Biochemist: The target is a bacterial HTH hxlR-type domain-containing protein: MERTSFAQMRCSLARGLDMIGDWWSPLIIRDLFLNLTHFDELVEDLGISRNLLTRRLKSLITNGIVERVAYQQRPVRYAYRLTTAGRDLVPAILALTAWGDRWARPREGSPILFVHESCGHQFEPTVTCSVCAAAISAEAVKPVPGPGGAAKPGTMLVAERLRAARPHKPVA

The starting minibinder is: MKRFFSDDDLEVDDDDEDLMELYFDANPGKYDEKYAKFAKEPKTAKEAIEFAEKEFPDEDDREFALLFYKFAKNGKLDEYLKN

Predicted structure:
Amino acid sequence: MERTSFAQMRCSLARGLDMIGDWWSPLIIRDLFLNLTHFDELVEDLGISRNLLTRRLKSLITNGIVERVAYQQRPVRYAYRLTTAGRDLVPAILALTAWGDRWARPREGSPILFVHESCGHQFEPTVTCSVCAAAISAEAVKPVPGPGGAAKPGTMLVAERLRAARPHKPVA
Amino acid sequence: MKRFFSDDDLEVDDDDEDLMELYFDANPGKYDEKYAKFAKEPKTAKEAIEFAEKEFPDEDDREFALLFYKFAKNGKLDEYLKN
Repeated sequence: MERTSFAQMRCSLARGLDMIGDWWSPLIIRDLFLNLTHFDELVEDLGISRNLLTRRLKSLITNGIVERVAYQQRPVRYAYRLTTAGRDLVPAILALTAWGDRWARPREGSPILFVHESCGHQFEPTVTCSVCAAAISAEAVKPVPGPGGAAKPGTMLVAERLRAARPHKPVA
Repeated sequence: MKRFFSDDDLEVDDDDEDLMELYFDANPGKYDEKYAKFAKEPKTAKEAIEFAEKEFPDEDDREFALLFYKFAKNGKLDEYLKN
């Protein structure tokens, strides 16, 4: 599948997807989170070619999502781990996994379950409001224009229509 | 419509160095022999691009074949191939 660069878009979602790159990158990030930190472990678990893994790790390192760490000095050997930016992406990957469990579930059920270390319970991640902690649903979100809104790819029409849909006073 | 021809001045840059280091980090001395063989075939950058497009339909293979050629052209490949 050809990869499209979103670097020129003003949309934060598109720019985040550009840093991630492609279908392999979220799976690599998941495996690093699960402590498969050696190159050969990633190749074996994912069935990815060595050439492709090399390219994806290079991209993830360049984008600041992954870092290379020496774990042996004679000879030098490297492992890989998530940076702070990479770790911050894990909850989003888990939320996507939960969505996949509902709508694209493997016949045998979920292959991996997660326990929340703070409370000890098995959990399904939810997305919550950072101000009031209530769960967010698509029905409970009202978009408004932001300071970066412009007629650019990814936001050609959206900012204009949001402003037009917000009158100051009710129409009688 | 002509295929873009790169300049004849093919230098190894920092991104090229990073990619070769990553390729060999996991498995020093392990490499696909087809890239090493390819690295010696072209005599010019134009030939390298043309031959790589014909010999390596897969984009990843093509990019690594060209990477090996670039390192060979600059006298830097042998240090990676030797244990």

Every structure and outcome we discuss is a computational prediction, not a measurement.

How does the first trial fare, with binder changes N27->F, E59->H and F64->Y?

Structural biologist: It ranks lower, so the start remains the incumbent. There, F64 in the binder's fourth helix lies against target N51, T54 and R55, loop residue N27 grazes target R50, and E59 has no steady partner. The variant cannot be placed reliably, and no single change can be blamed.

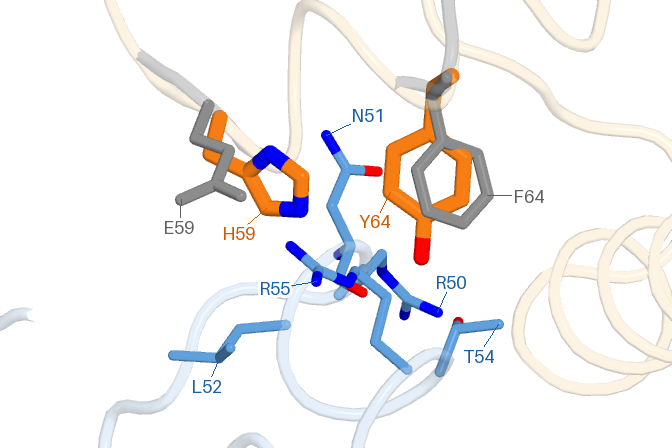
F64->Y and E59->H, overlaid on the earlier pose, with old side chains gray, new ones orange, and target residues including N51, T54 and R55 blue. Here and below, any dashes link polar atoms that lie close in one sampled model; only those that persist from model to model count as bonds in the text.

Biochemist: What about P28->D, in the loop after the binder's first helix?

Structural biologist: That is predicted to strengthen binding, and it is carried forward. Proline rests against target R77, whereas aspartate finds no lasting contact. Elsewhere, binder L22 gains packing against target R68. Negative charge may suit this arginine-rich surface, but the contacts don't clearly explain the gain.

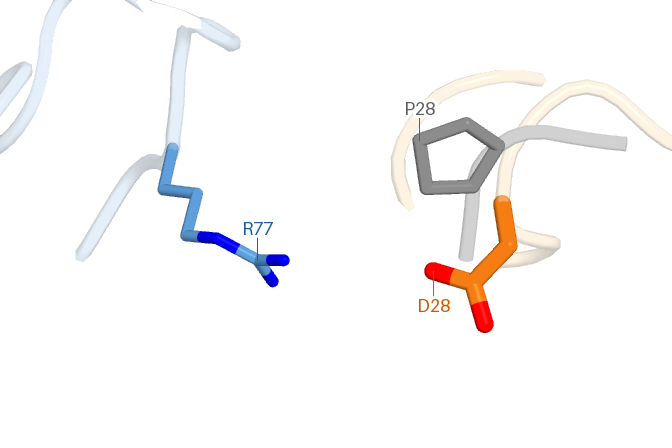
P28->D beside target R77.

Biochemist: And Y69->F, in the binder's fourth helix?

Structural biologist: It ranks about the same, so the incumbent stays. Neither ring steadily touches the target, which may be why the hydroxyl matters little.

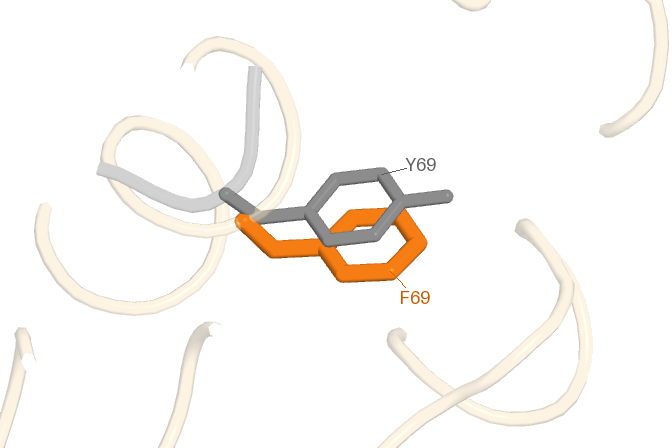
Y69->F, with no target residue near enough to draw.

Biochemist: Next come D18->N, L19->V and D60->S.

Structural biologist: This variant is expected to be a much weaker binder. In the incumbent, first-helix residues D18 and L19 lean on target K58, while D60 in the fourth helix forms a salt bridge with target R55. No dependable binding mode emerges, perhaps because two negative charges and some hydrophobic reach disappear together.

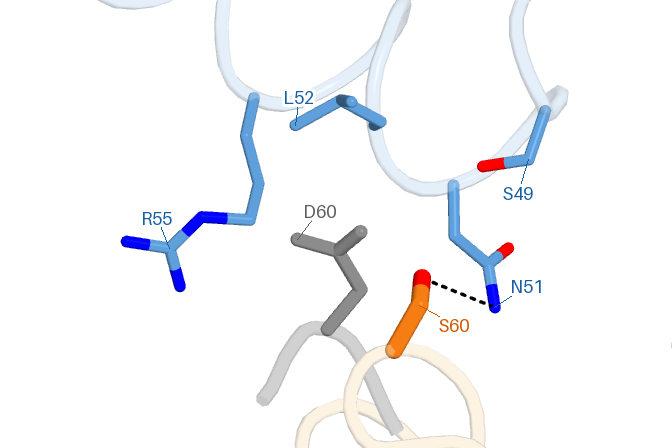
D60->S near target N51, L52 and R55.

Biochemist: What happens with L22->Y, Y23->P and D61->S?

Structural biologist: The design ranks far lower. Binder L22 nestles against target K58, R68 and Y80, while binder Y23 and D61 only brush the surface. The variant's placement is uncertain. Tyrosine might crowd the leucine's site, and proline could disrupt the first helix.

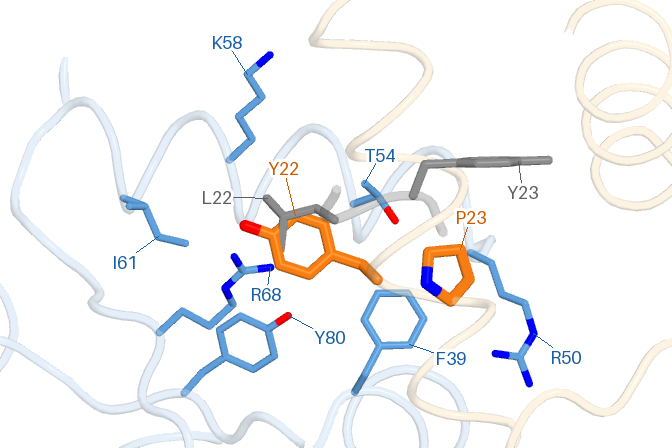
L22->Y and Y23->P near target T54, K58, R68 and Y80.

Biochemist: How about D15->E, D25->N and N27->H?

Structural biologist: Together they are expected to reduce affinity sharply. Binder D15, in the first helix, pairs with target K58. In the loop, D25 touches target Y78 and N27 hydrogen-bonds to target R50. Altered reach and charge may upset these contacts, but there is no trustworthy complex to inspect.

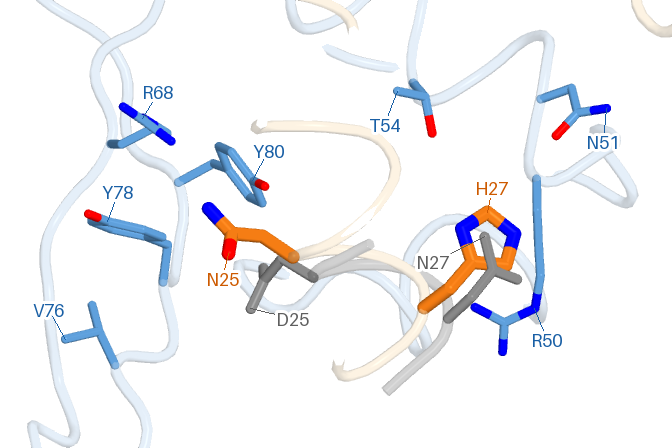
D25->N and N27->H near target R50, R68 and Y78.

Biochemist: What does F64->Q do alone?

Structural biologist: It is predicted to weaken binding greatly, leaving no well-defined complex. The binder's phenyl ring offers a broad surface to target N51, T54 and R55, which flexible, polar glutamine probably cannot replace.

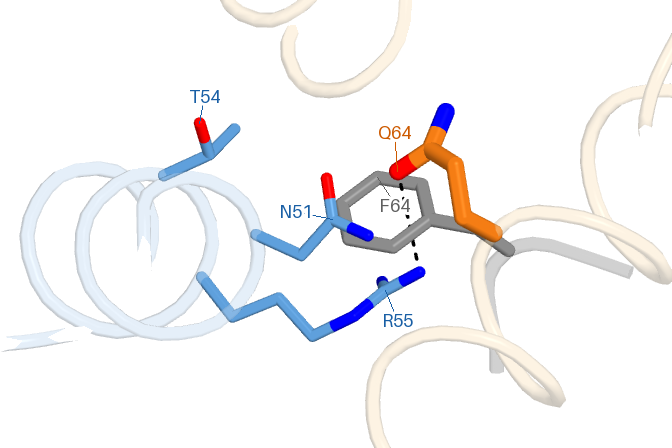
F64->Q beside target N51, T54 and R55.

Biochemist: And D15->Q, D60->E and F64->Y together?

Structural biologist: They rank far lower. Glutamine cannot keep binder D15's salt bridge to target K58, glutamate lengthens the acid facing target R55, and tyrosine adds a hydroxyl to the packed ring. The new contacts are unresolved. Both trials containing F64->Y lose ground, though neither isolates it.

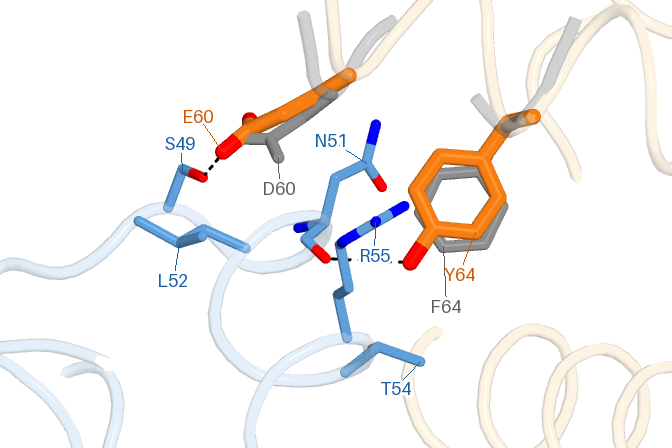
D60->E and F64->Y near target N51, L52, T54 and R55.

Biochemist: Where do L22->S, A26->Q and F64->Q lead?

Structural biologist: To what is expected to be a far weaker binder, with no settled orientation. Serine removes most of binder L22's packing surface. Glutamine may crowd the loop where A26 touches target F39 and its backbone hydrogen-bonds to target R50. However, F64->Q is already damaging alone, so the other two are hard to judge.

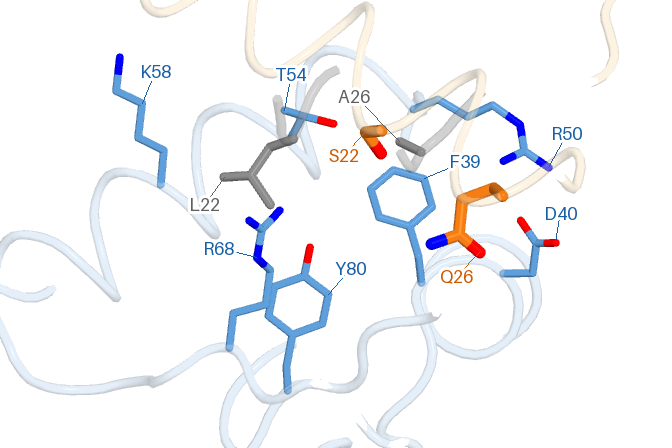
L22->S and A26->Q near target F39, R50, K58 and Y80.

Biochemist: What of L19->M, Y35->K and E63->D?

Structural biologist: That combination is predicted to weaken binding substantially. In the incumbent, L19 meets target K58, Y35 in the second helix hydrogen-bonds to target N51, and E63 in the fourth forms a salt bridge with target R55. Lysine may be unwelcome near this positive surface, but without a reliable model the cause stays open.

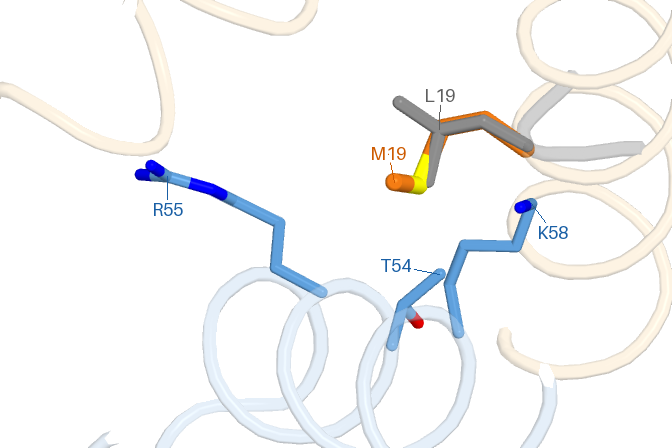
L19->M near target T54, R55 and K58.

Biochemist: How do L22->I, A26->G and D28->P fare?

Structural biologist: They rank higher and give a new incumbent. Binder I22 keeps leucine's contacts with target K58 and Y80, loses R68, and adds F39, T54 and L57, suggesting that its branching suits this partly hydrophobic patch. Binder G26 gives up packing against target F39 but keeps the backbone hydrogen bond to R50. The restored P28 again touches target R77.

Elsewhere, binder D18 gains a salt bridge to target R68, and binder D25 gains a salt bridge and backbone hydrogen bond to target R77. Binder N27 loses its bond to R50, and D60 its packing against target L52. The credit belongs to the combination.

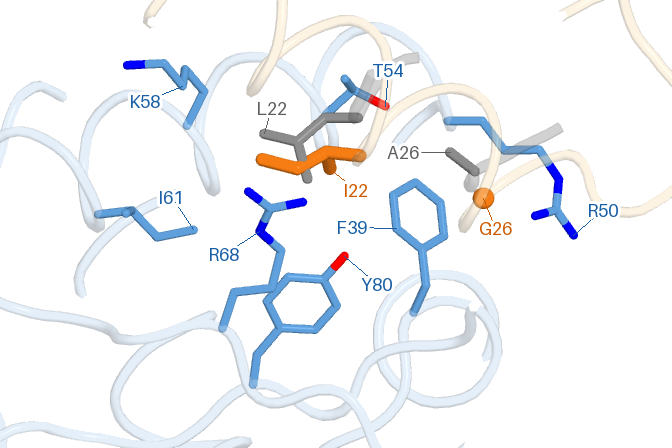
L22->I and A26->G near target F39, R50, T54, K58 and Y80.

Biochemist: Then E21->D, D25->R and G26->I?

Structural biologist: These are expected to reduce affinity severely. Binder E21 pairs with target R68, D25 engages target R77, Y78 and Y80, and G26's backbone bonds to target R50. The variant has no convincing placement. A shorter acid, a reversed charge and a bulkier loop could each contribute.

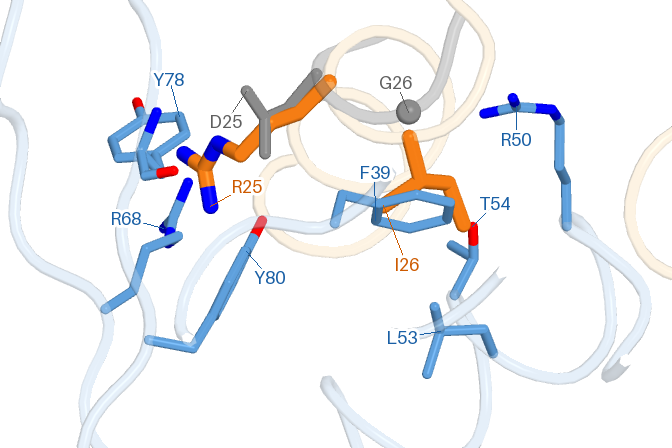
D25->R and G26->I, overlaid on the earlier pose, near target F39, R50, R68 and Y80.

Biochemist: What about D32->I, in the binder's loop?

Structural biologist: It ranks far lower, although neither residue holds a target contact. Binder D25 loses its backbone bond to target R77, while binder D18 gains a salt bridge to target K58 and N27 packs against target R50. Those shifts don't explain so large a drop; an effect on loop shape is possible.

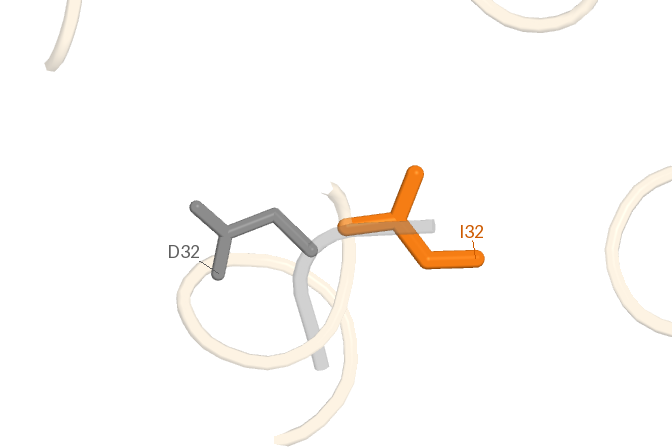
D32->I, with no target residue within drawing range.

Biochemist: And D18->L, N27->L and E63->D?

Structural biologist: They are expected to enhance affinity, and all three are kept. Binder L18 still lies against target K58 but gives up the salt bridge to R68. Where N27 skimmed target R50, L27 packs against target D40 and bonds to it through the backbone. Binder D63 forms a salt bridge with target R55, which E63 hardly touches in the outgoing incumbent.

Binder Y23 adds a backbone bond to target R50. Binder D25 trades its bonds to target R77 and Y78 for a salt bridge with R68 and packing against Y80, perhaps compensating for the acid removed at 18.

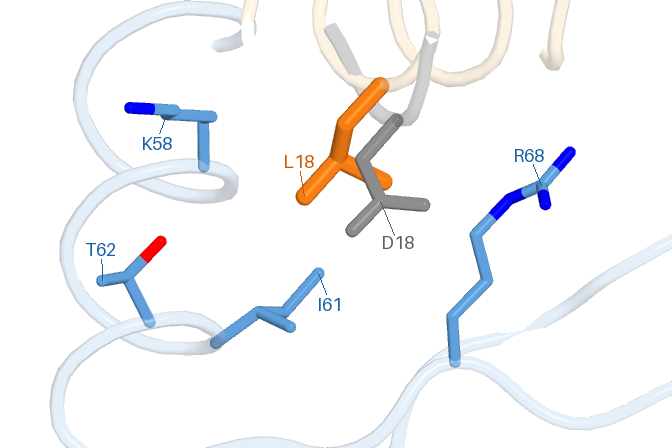
D18->L near target K58, I61, T62 and R68.

Biochemist: What follows from L18->Y, I22->A and D25->L?

Structural biologist: The design ranks far lower, and the incumbent stands. Tyrosine adds bulk beside target K58, alanine probably cannot fill isoleucine's patch, and leucine cannot reproduce D25's polar bonds to target R68 and Y80. These are inferences, since the new arrangement is uncertain.

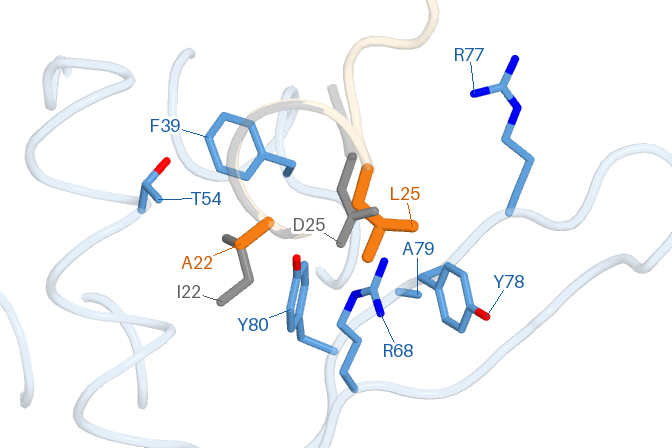
I22->A and D25->L, overlaid on the earlier pose, near target F39, T54, R68 and Y80.

Biochemist: Which design is best overall?

Structural biologist: The one carrying D18->L, L22->I, A26->G, N27->L and E63->D. It ranks far higher than the start, with a confidently predicted interface: MKRFFSDDDLEVDDDDELLMEIYFDGLPGKYDEKYAKFAKEPKTAKEAIEFAEKEFPDEDDRDFALLFYKFAKNGKLDEYLKN

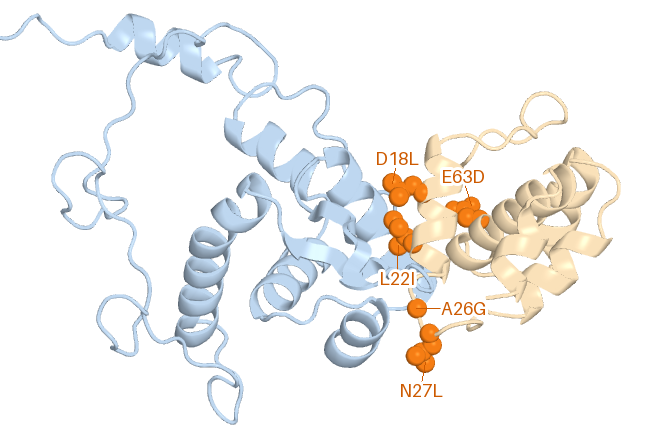
The final complex, with the target pale blue, the binder pale orange, and side chains that differ from the start as orange spheres.

Biochemist: So what does this target want from a binder?

Structural biologist: The predictions favor hydrophobic packing bordered by acids. Binder L18, L19 and I22 gather around target K58, with I22 also reaching F39 and L57, while binder F64 covers target N51, T54 and R55. Acids meet the target's positive residues: D15 pairs with K58, E21 and D25 with R68, and D60 and D63 with R55.

The favored loop has glycine at 26, leucine at 27 against target D40, and proline at 28 against target R77, though aspartate at 28 ranks higher in the starting background. The backbones of binder Y23 and K30 hydrogen-bond to target R50, and binder Y35 and D61 bond to target N51.

The clearest things to avoid are glutamine at 64 and isoleucine at 32, each costly alone. Combined changes argue more tentatively against shrinking residue 22, putting proline in the first helix, or removing the acids at 15, 25 and 60.